User: I want to understand what makes an antibody bind one particular face of a BrnT family toxin from bacteria. The binder is an Fv, a heavy and a light variable domain. What chemical problem does the site pose? These are the sequences.
Target: MEFDWDEGNRHKNLRHGVHDWEIEEAFGGDSSTRPAASHSRFEEERFVIFGRARTSGKYLRIVYTVREIGGHRFIRPISAVEMRQREKRRYRRRQ
Starting design: VH: QVQLVQSGAEVKKPGASVKVSCKASGYTFTSYRIHWVRQAPGQGLEWMGTINPNSGITNYAQKFQGRVSMTRDTSTSTVYMELSSLRYEDTAVYYCARDNQKLVGTISNPLLSSLDYWGQGTLVTVSS VL: QSVLTQPASVSGSPGQSITISCTGTSSDVGLLEYVSWYQQHPGKAPKLMIYEVSKRPSGVSSRFSGSKSGNTASLTISGLQAEDEADYYCFSFTSLMYGVFGGGTKLTVL

Here is the predicted structure of the unmutated complex.
Amino acid sequence: MEFDWDEGNRHKNLRHGVHDWEIEEAFGGDSSTRPAASHSRFEEERFVIFGRARTSGKYLRIVYTVREIGGHRFIRPISAVEMRQREKRRYRRRQ
Amino acid sequence: QVQLVQSGAEVKKPGASVKVSCKASGYTFTSYRIHWVRQAPGQGLEWMGTINPNSGITNYAQKFQGRVSMTRDTSTSTVYMELSSLRYEDTAVYYCARDNQKLVGTISNPLLSSLDYWGQGTLVTVSS
Amino acid sequence: QSVLTQPASVSGSPGQSITISCTGTSSDVGLLEYVSWYQQHPGKAPKLMIYEVSKRPSGVSSRFSGSKSGNTASLTISGLQAEDEADYYCFSFTSLMYGVFGGGTKLTVL
């Protein structure tokens, strides 16, 4: 799994108590850090996922977009917060 | 009743292009993504791409990137799939299918996608 | 490259239960997180039988059920009937906005 981190999004979710590595884990990524790939697209569609950070155990709601660079797709996280109780309950039932 | 009605069968030569239409009815056209899926004779299903009919934004399978174009016309509730530089192996039945997720404010969870209603299929034959 | 692997064929007798498996090559990108299953009779469009692992659309028989364990999803058909003879596909859509079908399984009812 490859992620697109730059000045625009790196560490921005610490204000919600969420580390960048927790976001990566919620997508099923390893805790390893990858070099940032920087591209900005104002026409990008936004998506949401619900996932669990394996190491911290946090249940996260993450808004993101997909970037394509050189024929490869990257996850670009935009915002992440811990799930509300209703969202967490729904997420667990789907498992 | 949700219905997807596709254009008729086509015969094309290698190197040509084909454009298949898929007219939607019975639901709010701009609230659900449309996917395109093909099936070569005797083979399995192959996902080609999807279009958000509200925004017009597309996502294509890497295999078709550069050869496929998906568009829509909201005034007629119709999506189109155009495949260019046709090869013999592009002979297949082409399906449009509706994503079951209603778009809310343009954001959706792609992991929840499934294909709840399908068009009847369009046979495209690529032959010399 | 994400791949969903299904057995090429399965068979059963009327009244029996059978299970069709769908195994993913990787757990990243959300593959198999919310698998769906499709039935296809010859010459017909596919029909959604199961979505979000285990949910049945309206009009789908309770004889069809779905489950998941690890990187393997399963479709179970109980009380086999002749009309169940068809091809079955699993499908997963990923967080990178691409879809993956399994190779398909031909069910024969003996």

Advisor: The problem is a mixed surface. The target's strand Phe47, Val48, Ile49, Phe50 offers greasy side chains, while close by sit acidic Glu43 and Glu45 and basic Arg46, Arg73 and Arg94. A binder has to bury the greasy part without stranding the charges. Every structure here is predicted, and whether a mutant counts as stronger or weaker is judged from those models, not from measurement.

I number each chain sequentially, with H: for the heavy chain and L: for the light. In the starting model, H:Arg33 makes a salt bridge with target Glu45, and H:Asn52 hydrogen-bonds to the same residue. The third heavy-chain loop, CDR-H3, lies along the Phe47 to Phe50 strand. The light chain reaches target Phe27, Arg73, Ile75 and Arg94.

User: Start in CDR-H3, with H:Asn109. Describe how the H:N109S mutant binds the target compared with the starting design, which is the best design so far.

Advisor: It is predicted to bind more weakly, so the starting design stays. H:Asn109 packs against target Val48, and the shorter serine hardly reaches it. Two contacts appear elsewhere: H:Ile57 against target Glu43, and a backbone hydrogen bond between H:Thr106 and target Arg46. They don't seem to compensate, and the likeliest reason is the packing lost with the smaller side chain.

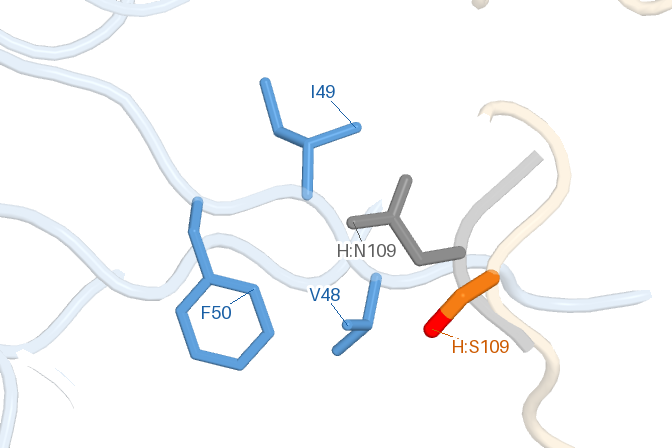
Close-up of H:N109S, with the old side chain gray, the new one orange and the target's Val48, Ile49 and Phe50 blue. The close-ups each come from a single predicted structure, whose polar contacts are dashed; only those that persist from model to model count as bonds in the text.

User: Now the light chain's third loop, CDR-L3. Could you give me your best estimate of whether L:Y98T strengthens, weakens or preserves binding to the target?

Advisor: Preserves it, by this computed estimate, and the starting design is still the one to build on. In this model L:Tyr98 only grazes target Arg73, and threonine does the same. The replacement therefore has little to lose, which probably explains the flat result. H:Ile57 also gains packing on target Glu43, and H:Ile107 on target Val63, without a visible benefit.

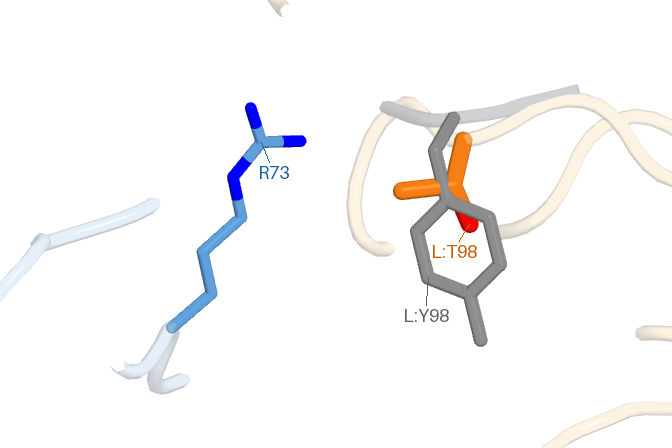
Close-up of L:Y98T, showing the target's Arg73.

User: Back to H:Asn109, this time with a long, charged side chain. True or false: relative to the best design so far, H:N109K would favor binding to the target.

Advisor: False; it is predicted to disfavor binding, and the replacement is not kept. The lysine leaves target Val48 and packs on target Phe50 instead. H:Ile107, two positions earlier in the loop, loses its packing on target Phe47, though H:Ser108 gains a backbone hydrogen bond with target Arg46. A plausible reason is that a positive charge is poorly suited to this greasy stretch of strand.

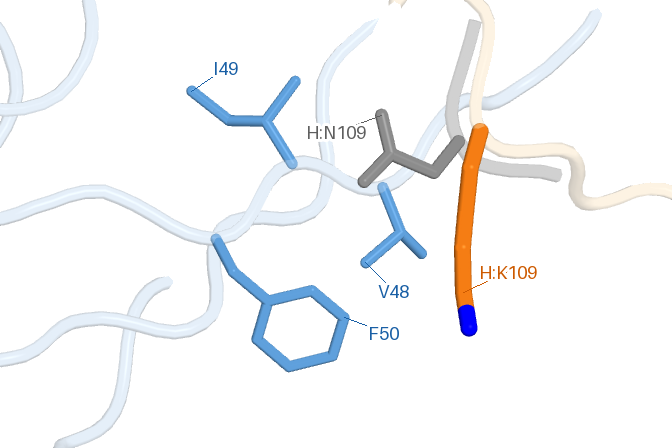
Close-up of H:N109K, showing the target's Val48, Ile49 and Phe50.

User: H:Leu111 is near the end of the same loop. So if I introduce H:L111D, does binding go down?

Advisor: Yes, the prediction is that it drops, and the starting design remains the reference. H:Leu111 packs on target Ile49, one greasy side chain against another. Aspartate barely meets that isoleucine, and a negative charge gains nothing from such a neighbor, which is the probable cause. H:Ile107 also loses its packing on target Phe47, while L:Tyr34 picks up a hydrogen bond to target Gln95.

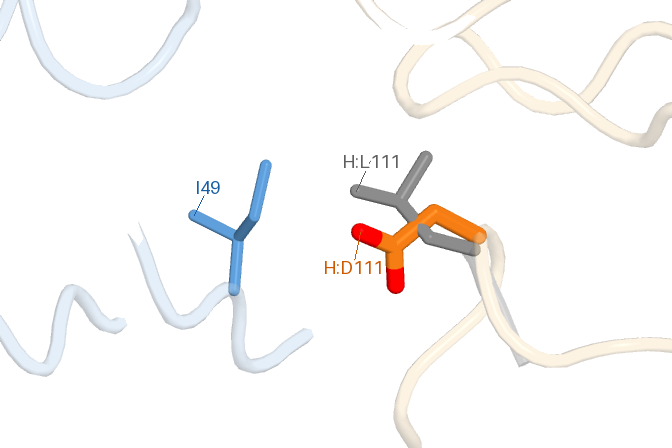
Close-up of H:L111D, showing the target's Ile49.

User: What about the start of that loop, at H:Thr106? Describe how the H:T106Q mutant binds the target compared with the best design so far.

Advisor: It is predicted to bind more tightly, so H:T106Q is carried forward and becomes part of the best design so far. The contacts don't say why. Threonine only brushes target Glu45 and Arg46, and so does glutamine. Glutamine is longer and still uncharged, but no new contact shows that length being used, so I'd treat this as a useful result without an explanation.

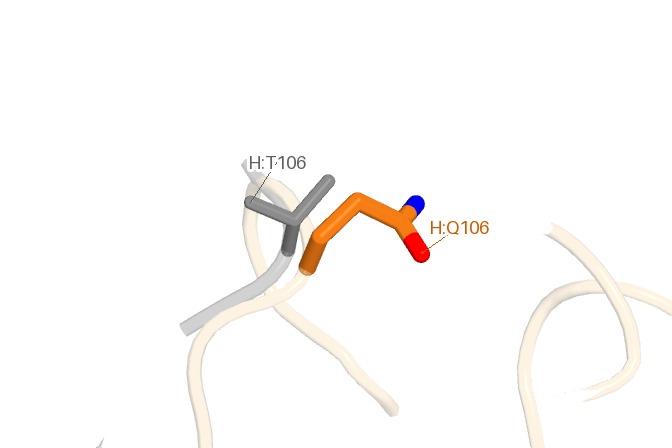
Close-up of H:T106Q, where no target residue is close enough to be drawn.

User: With H:Gln106 in place, go to L:Ser95 in CDR-L3. Could you give me your best estimate of whether L:S95A strengthens, weakens or preserves binding to the target?

Advisor: Preserves it, by this modelled estimate, so the serine stays. L:Ser95 packs on target Phe27 and uses its backbone to hydrogen-bond target Tyr64. Alanine keeps both, adding some packing on Tyr64, and L:Val29 now touches Phe27 as well. The serine's hydroxyl makes no listed contact of its own, so losing it probably costs little.

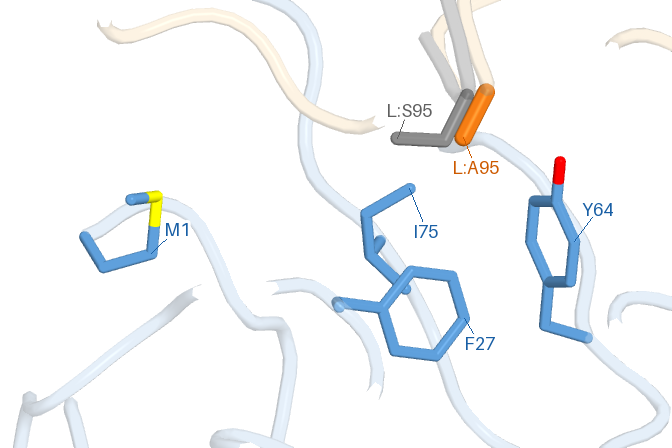
Close-up of L:S95A, showing the target's Met1, Phe27, Tyr64 and Ile75.

User: Next door is L:Leu96. True or false: relative to the best design so far, L:L96F would favor binding to the target.

Advisor: False; it is predicted to disfavor binding, and leucine is retained. That is surprising from the contacts alone. L:Leu96 packs on target Met1, Arg73 and Ile75, with a backbone hydrogen bond to Arg73. Phenylalanine keeps all of that and adds target Phe74, while H:Ile107 gains Val63 and L:Val29 gains Phe27. The larger ring may fit less comfortably, but the contact list doesn't show it.

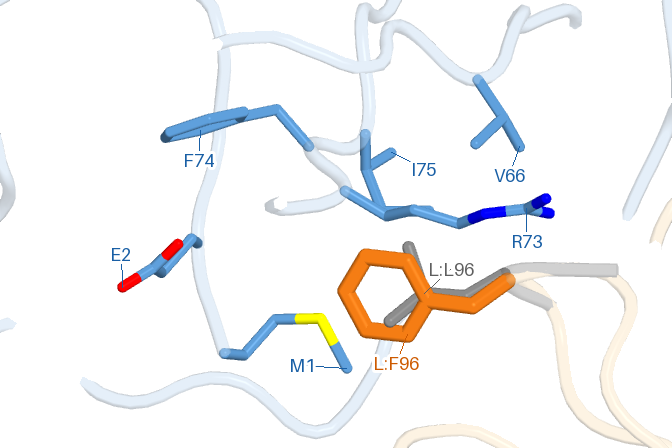
Close-up of L:L96F, showing the target's Met1, Glu2, Val66, Arg73, Phe74 and Ile75.

User: Let's turn to the charged side of the site. H:Asn52 sits in the second heavy-chain loop, CDR-H2, facing target Glu45. So if I introduce H:N52K, does binding go down?

Advisor: No, it is predicted to go up, and H:N52K joins H:T106Q in the best design so far. Asparagine offers Glu45 a hydrogen bond and some packing. Lysine keeps the packing and makes a salt bridge, and pairing a positive charge with a negative one is the natural explanation.

The surroundings shift too. H:Asn59 and L:Tyr98 each gain a hydrogen bond to target Arg73, and L:Tyr98 now packs on it, while H:Tyr60 loses its backbone hydrogen bond there. Some of the predicted gain could come from those changes.

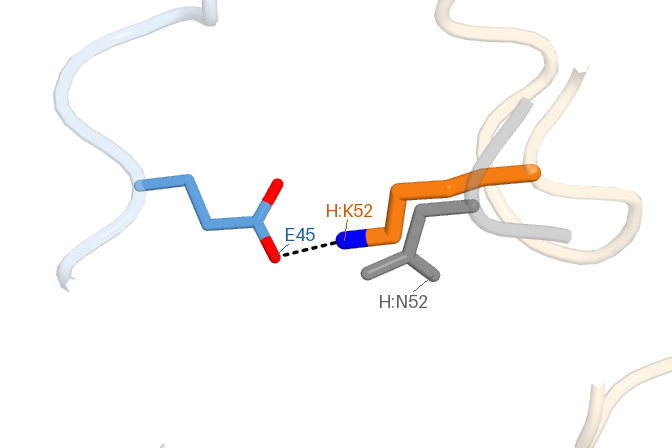
Close-up of H:N52K, showing the target's Glu45.

User: On that new background, return to L:Ser95 with something bulkier. Describe how the L:S95L mutant binds the target compared with the best design so far.

Advisor: It is predicted to bind more weakly, so serine remains. Leucine actually touches more of the target: Met1 and Ile49 and Tyr64 as well as Phe27, with the backbone hydrogen bond to Tyr64 intact. But H:Leu111 loses its packing on Ile49. Perhaps the larger side chain takes up room that H:Leu111 was using.

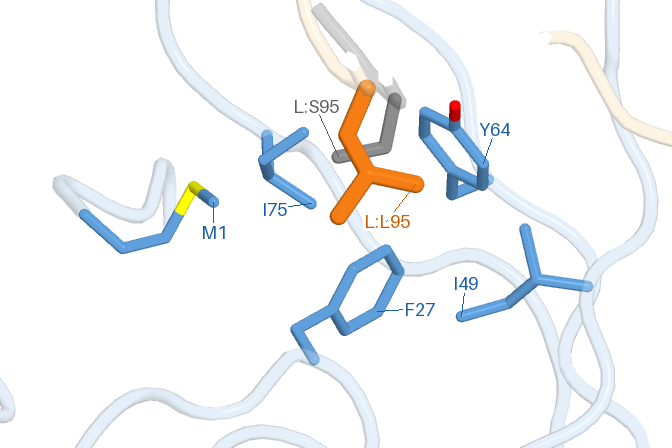
Close-up of L:S95L, showing the target's Met1, Phe27, Ile49, Tyr64 and Ile75.

User: And L:Leu96 again, with an aromatic ring that also carries a hydroxyl. Could you give me your best estimate of whether L:L96Y strengthens, weakens or preserves binding to the target?

Advisor: Weakens, by this computed estimate, and by a large margin; leucine stays. Tyrosine holds every contact leucine had, with target Met1, Arg73, Phe74 and Ile75, and adds a side-chain hydrogen bond to the backbone of target Glu2. The contacts therefore don't explain the drop. As with phenylalanine, size is a reasonable suspect, but only a suspect.

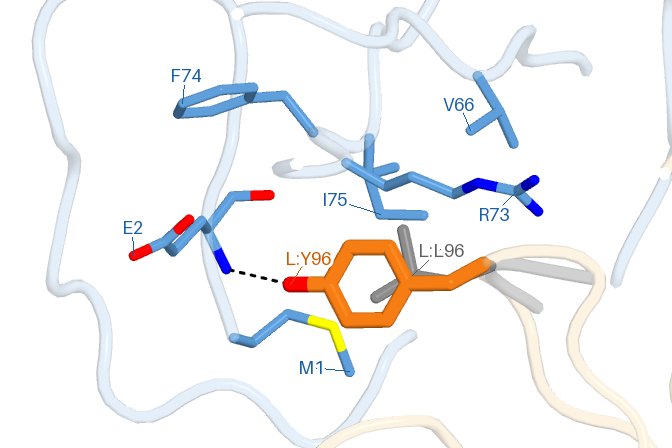
Close-up of L:L96Y, showing the target's Met1, Glu2, Val66, Arg73, Phe74 and Ile75.

User: L:Tyr98 now has a real contact with target Arg73, unlike in the starting design. True or false: relative to the best design so far, L:Y98S would favor binding to the target.

Advisor: False; it is predicted to disfavor binding strongly, and tyrosine is kept. Serine scarcely touches Arg73, so both the hydrogen bond and the packing of L:Tyr98 go. H:Asn59 loses its hydrogen bond to the same arginine, and only the backbone bond from H:Tyr60 returns. The loss of these Arg73 contacts probably matters. Threonine made little difference here earlier, but then the tyrosine was hardly engaged.

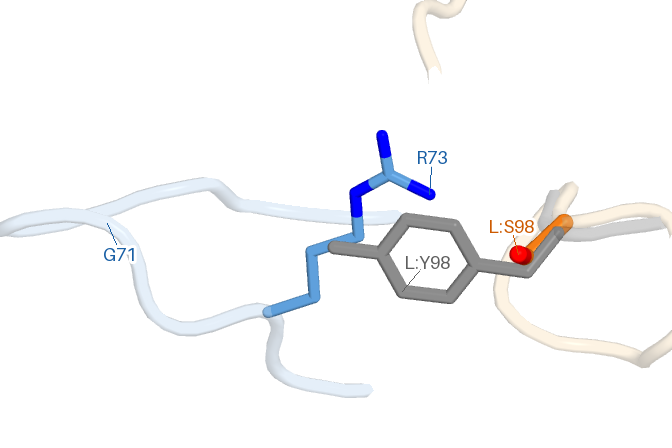
Close-up of L:Y98S, showing the target's Gly71 and Arg73.

User: Between those two positions is L:Met97. So if I introduce L:M97L, does binding go down?

Advisor: No, it is predicted to hold about steady, and methionine stays in the best design so far. L:Met97 packs on target Phe42 and Phe47 and gives a backbone hydrogen bond to Arg73. Leucine keeps Phe47 and the backbone bond, trading Phe42 for Val66, and H:Tyr60 regains its backbone bond to Arg73. One greasy side chain of similar size replaces another, which fits the small effect.

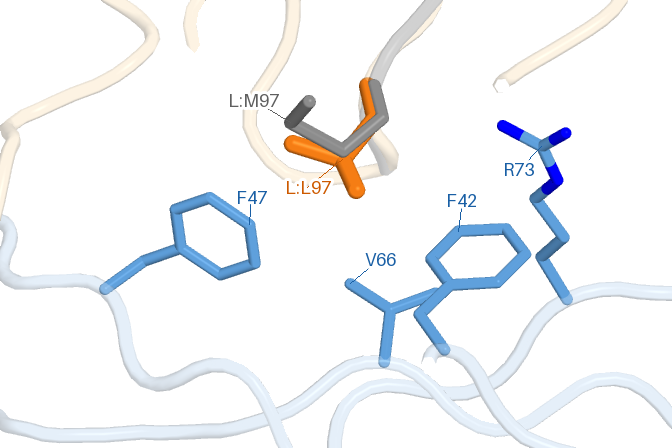
Close-up of L:M97L, showing the target's Phe42, Phe47, Val66 and Arg73.

User: Would a milder change at H:Leu111 behave differently from aspartate? Describe how the H:L111V mutant binds the target compared with the best design so far.

Advisor: It is predicted to bind more weakly, and leucine is retained. Valine is greasy too, but shorter, and it keeps no steady contact with the target, whereas leucine packs on Ile49. The likely lesson is that this position needs reach as well as greasiness.

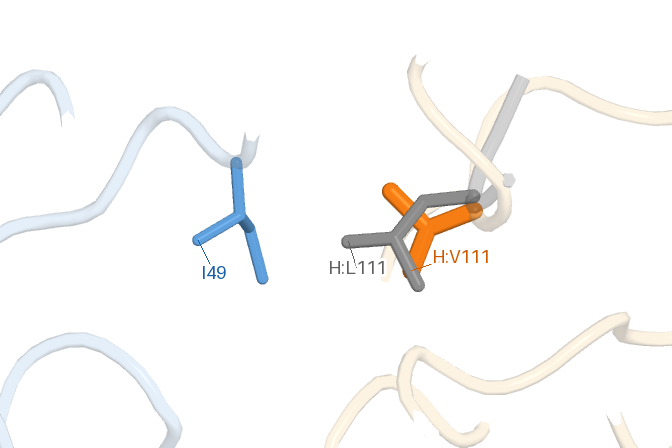
Close-up of H:L111V, showing the target's Ile49.

User: Try L:Tyr98 with a longer polar side chain than serine. Could you give me your best estimate of whether L:Y98Q strengthens, weakens or preserves binding to the target?

Advisor: Weakens, by this modelled estimate, so tyrosine stays. Glutamine could in principle hydrogen-bond, yet here it barely meets target Arg73, and losing tyrosine's contacts there is the probable cost. The neighborhood also rearranges. L:Met97 loses its backbone bond to Arg73 and L:Val29 its packing on target Met1. In return, L:Asp28 packs on Met1, L:Ser27 hydrogen-bonds to the backbone of target Gly28, and H:Tyr60 regains its backbone bond to Arg73.

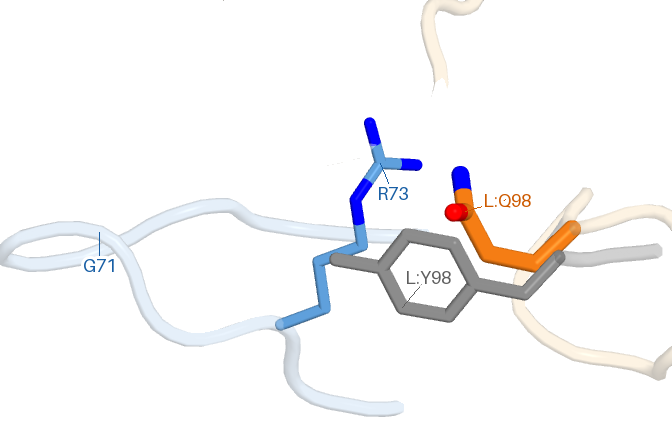
Close-up of L:Y98Q, showing the target's Gly71 and Arg73.

User: H:Pro110 packs on target Phe47, and an aromatic ring might do that too. True or false: relative to the best design so far, H:P110Y would favor binding to the target.

Advisor: False; it is predicted to disfavor binding by a wide margin, and proline stays. Tyrosine does pack on Phe47, and H:Ser108 gains contacts with target Glu45 and Arg46. The losses are on the light chain: L:Glu52 gives up its salt bridge with target Arg94, and L:Val29 its packing on Met1. L:Lys55 also moves away from Arg94, which should relieve a like-charge clash. The lost salt bridge may account for part of the drop.

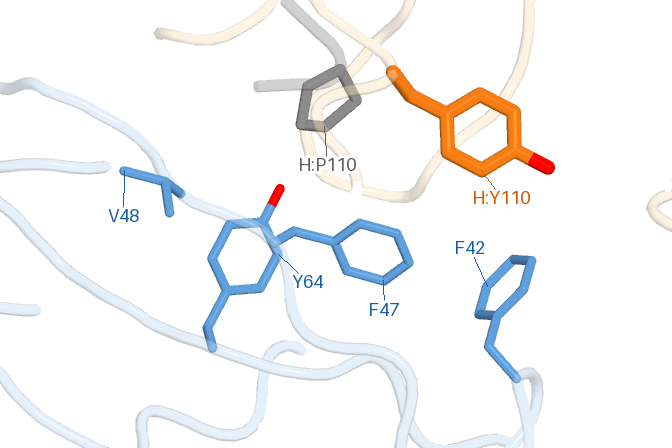
Close-up of H:P110Y, showing the target's Phe42, Phe47, Val48 and Tyr64.

User: In CDR-H2, H:Asn59 touches both target Phe42 and target Arg73. So if I introduce H:N59G, does binding go down?

Advisor: Yes, it is predicted to drop a great deal, and asparagine is retained. Glycine has no side chain to offer, so the packing on Phe42 and the hydrogen bond to Arg73 both vanish, the most likely reason for the result. H:Lys52 also loses its packing on target Glu45. H:Tyr60 restores a backbone bond to Arg73, apparently too little to make up for it.

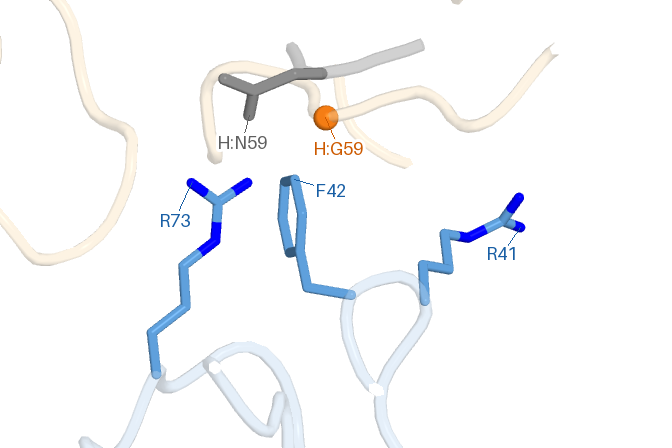
Close-up of H:N59G, showing the target's Arg41, Phe42 and Arg73.

User: One more look at H:Asn109, with a large aromatic. Describe how the H:N109Y mutant binds the target compared with the best design so far.

Advisor: It is predicted to bind more weakly, so asparagine stays. Tyrosine keeps target Val48, adds Phe50 and hydrogen-bonds to target Arg61. H:Gln106 and H:Ser108 gain bonds as well, to target Arg46 and Glu45. But H:Ile107 loses its packing on Arg46, Phe47 and Val48. Perhaps the bulky ring gains its own contacts at that isoleucine's expense.

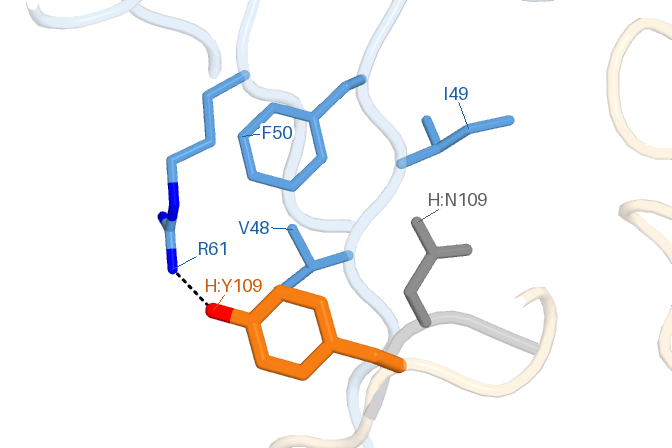
Close-up of H:N109Y, showing the target's Val48, Ile49, Phe50 and Arg61.

User: Which design is the overall best, then, and how does it differ from the start?

Advisor: It is the starting design with two replacements, H:T106Q and H:N52K. It is predicted to bind far better than the start, though the modelled interface is only moderately confident.
Final design: VH: QVQLVQSGAEVKKPGASVKVSCKASGYTFTSYRIHWVRQAPGQGLEWMGTIKPNSGITNYAQKFQGRVSMTRDTSTSTVYMELSSLRYEDTAVYYCARDNQKLVGQISNPLLSSLDYWGQGTLVTVSS VL: QSVLTQPASVSGSPGQSITISCTGTSSDVGLLEYVSWYQQHPGKAPKLMIYEVSKRPSGVSSRFSGSKSGNTASLTISGLQAEDEADYYCFSFTSLMYGVFGGGTKLTVL

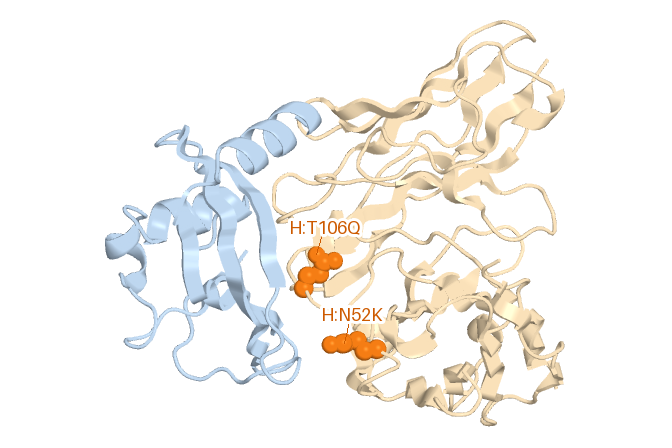
The whole final complex, with the target pale blue, the binder pale orange and the side chains that differ from the start, at H:52 and H:106, as orange spheres.

User: What does this target want from a binder?

Advisor: The predictions favor matching each patch with its own chemistry. Around target Glu45 they favor positive charge: H:Lys52 improves on asparagine, beside H:Arg33, which was never varied. Around target Arg73 they favor side chains that can both pack and hydrogen-bond. H:Asn59 should not be cut back to glycine, and L:Tyr98 outperforms serine and glutamine once it engages that arginine. In the starting design, where it did not, threonine was just as good.

Along the Phe47 to Phe50 strand, the predictions favor a close greasy fit. H:111 wants leucine, not shorter valine or charged aspartate. H:110 wants proline rather than tyrosine. H:109 does best with asparagine: serine, lysine and tyrosine all fall short, probably for different reasons. In CDR-L3, L:95 accepts serine or alanine but not bulky leucine, L:96 prefers leucine to either aromatic tried, and L:97 takes methionine or leucine.

So avoid putting charge against the greasy strand, trimming side chains that already make contact, and adding bulk just to touch more of the target. Several mutants gain contacts and are still predicted to bind worse. Glutamine at H:106 is favored too, but the contacts give no reason, so it is a result to reuse cautiously rather than a rule. The salt bridge from L:Glu52 to target Arg94 looks worth keeping, though no replacement tested it directly.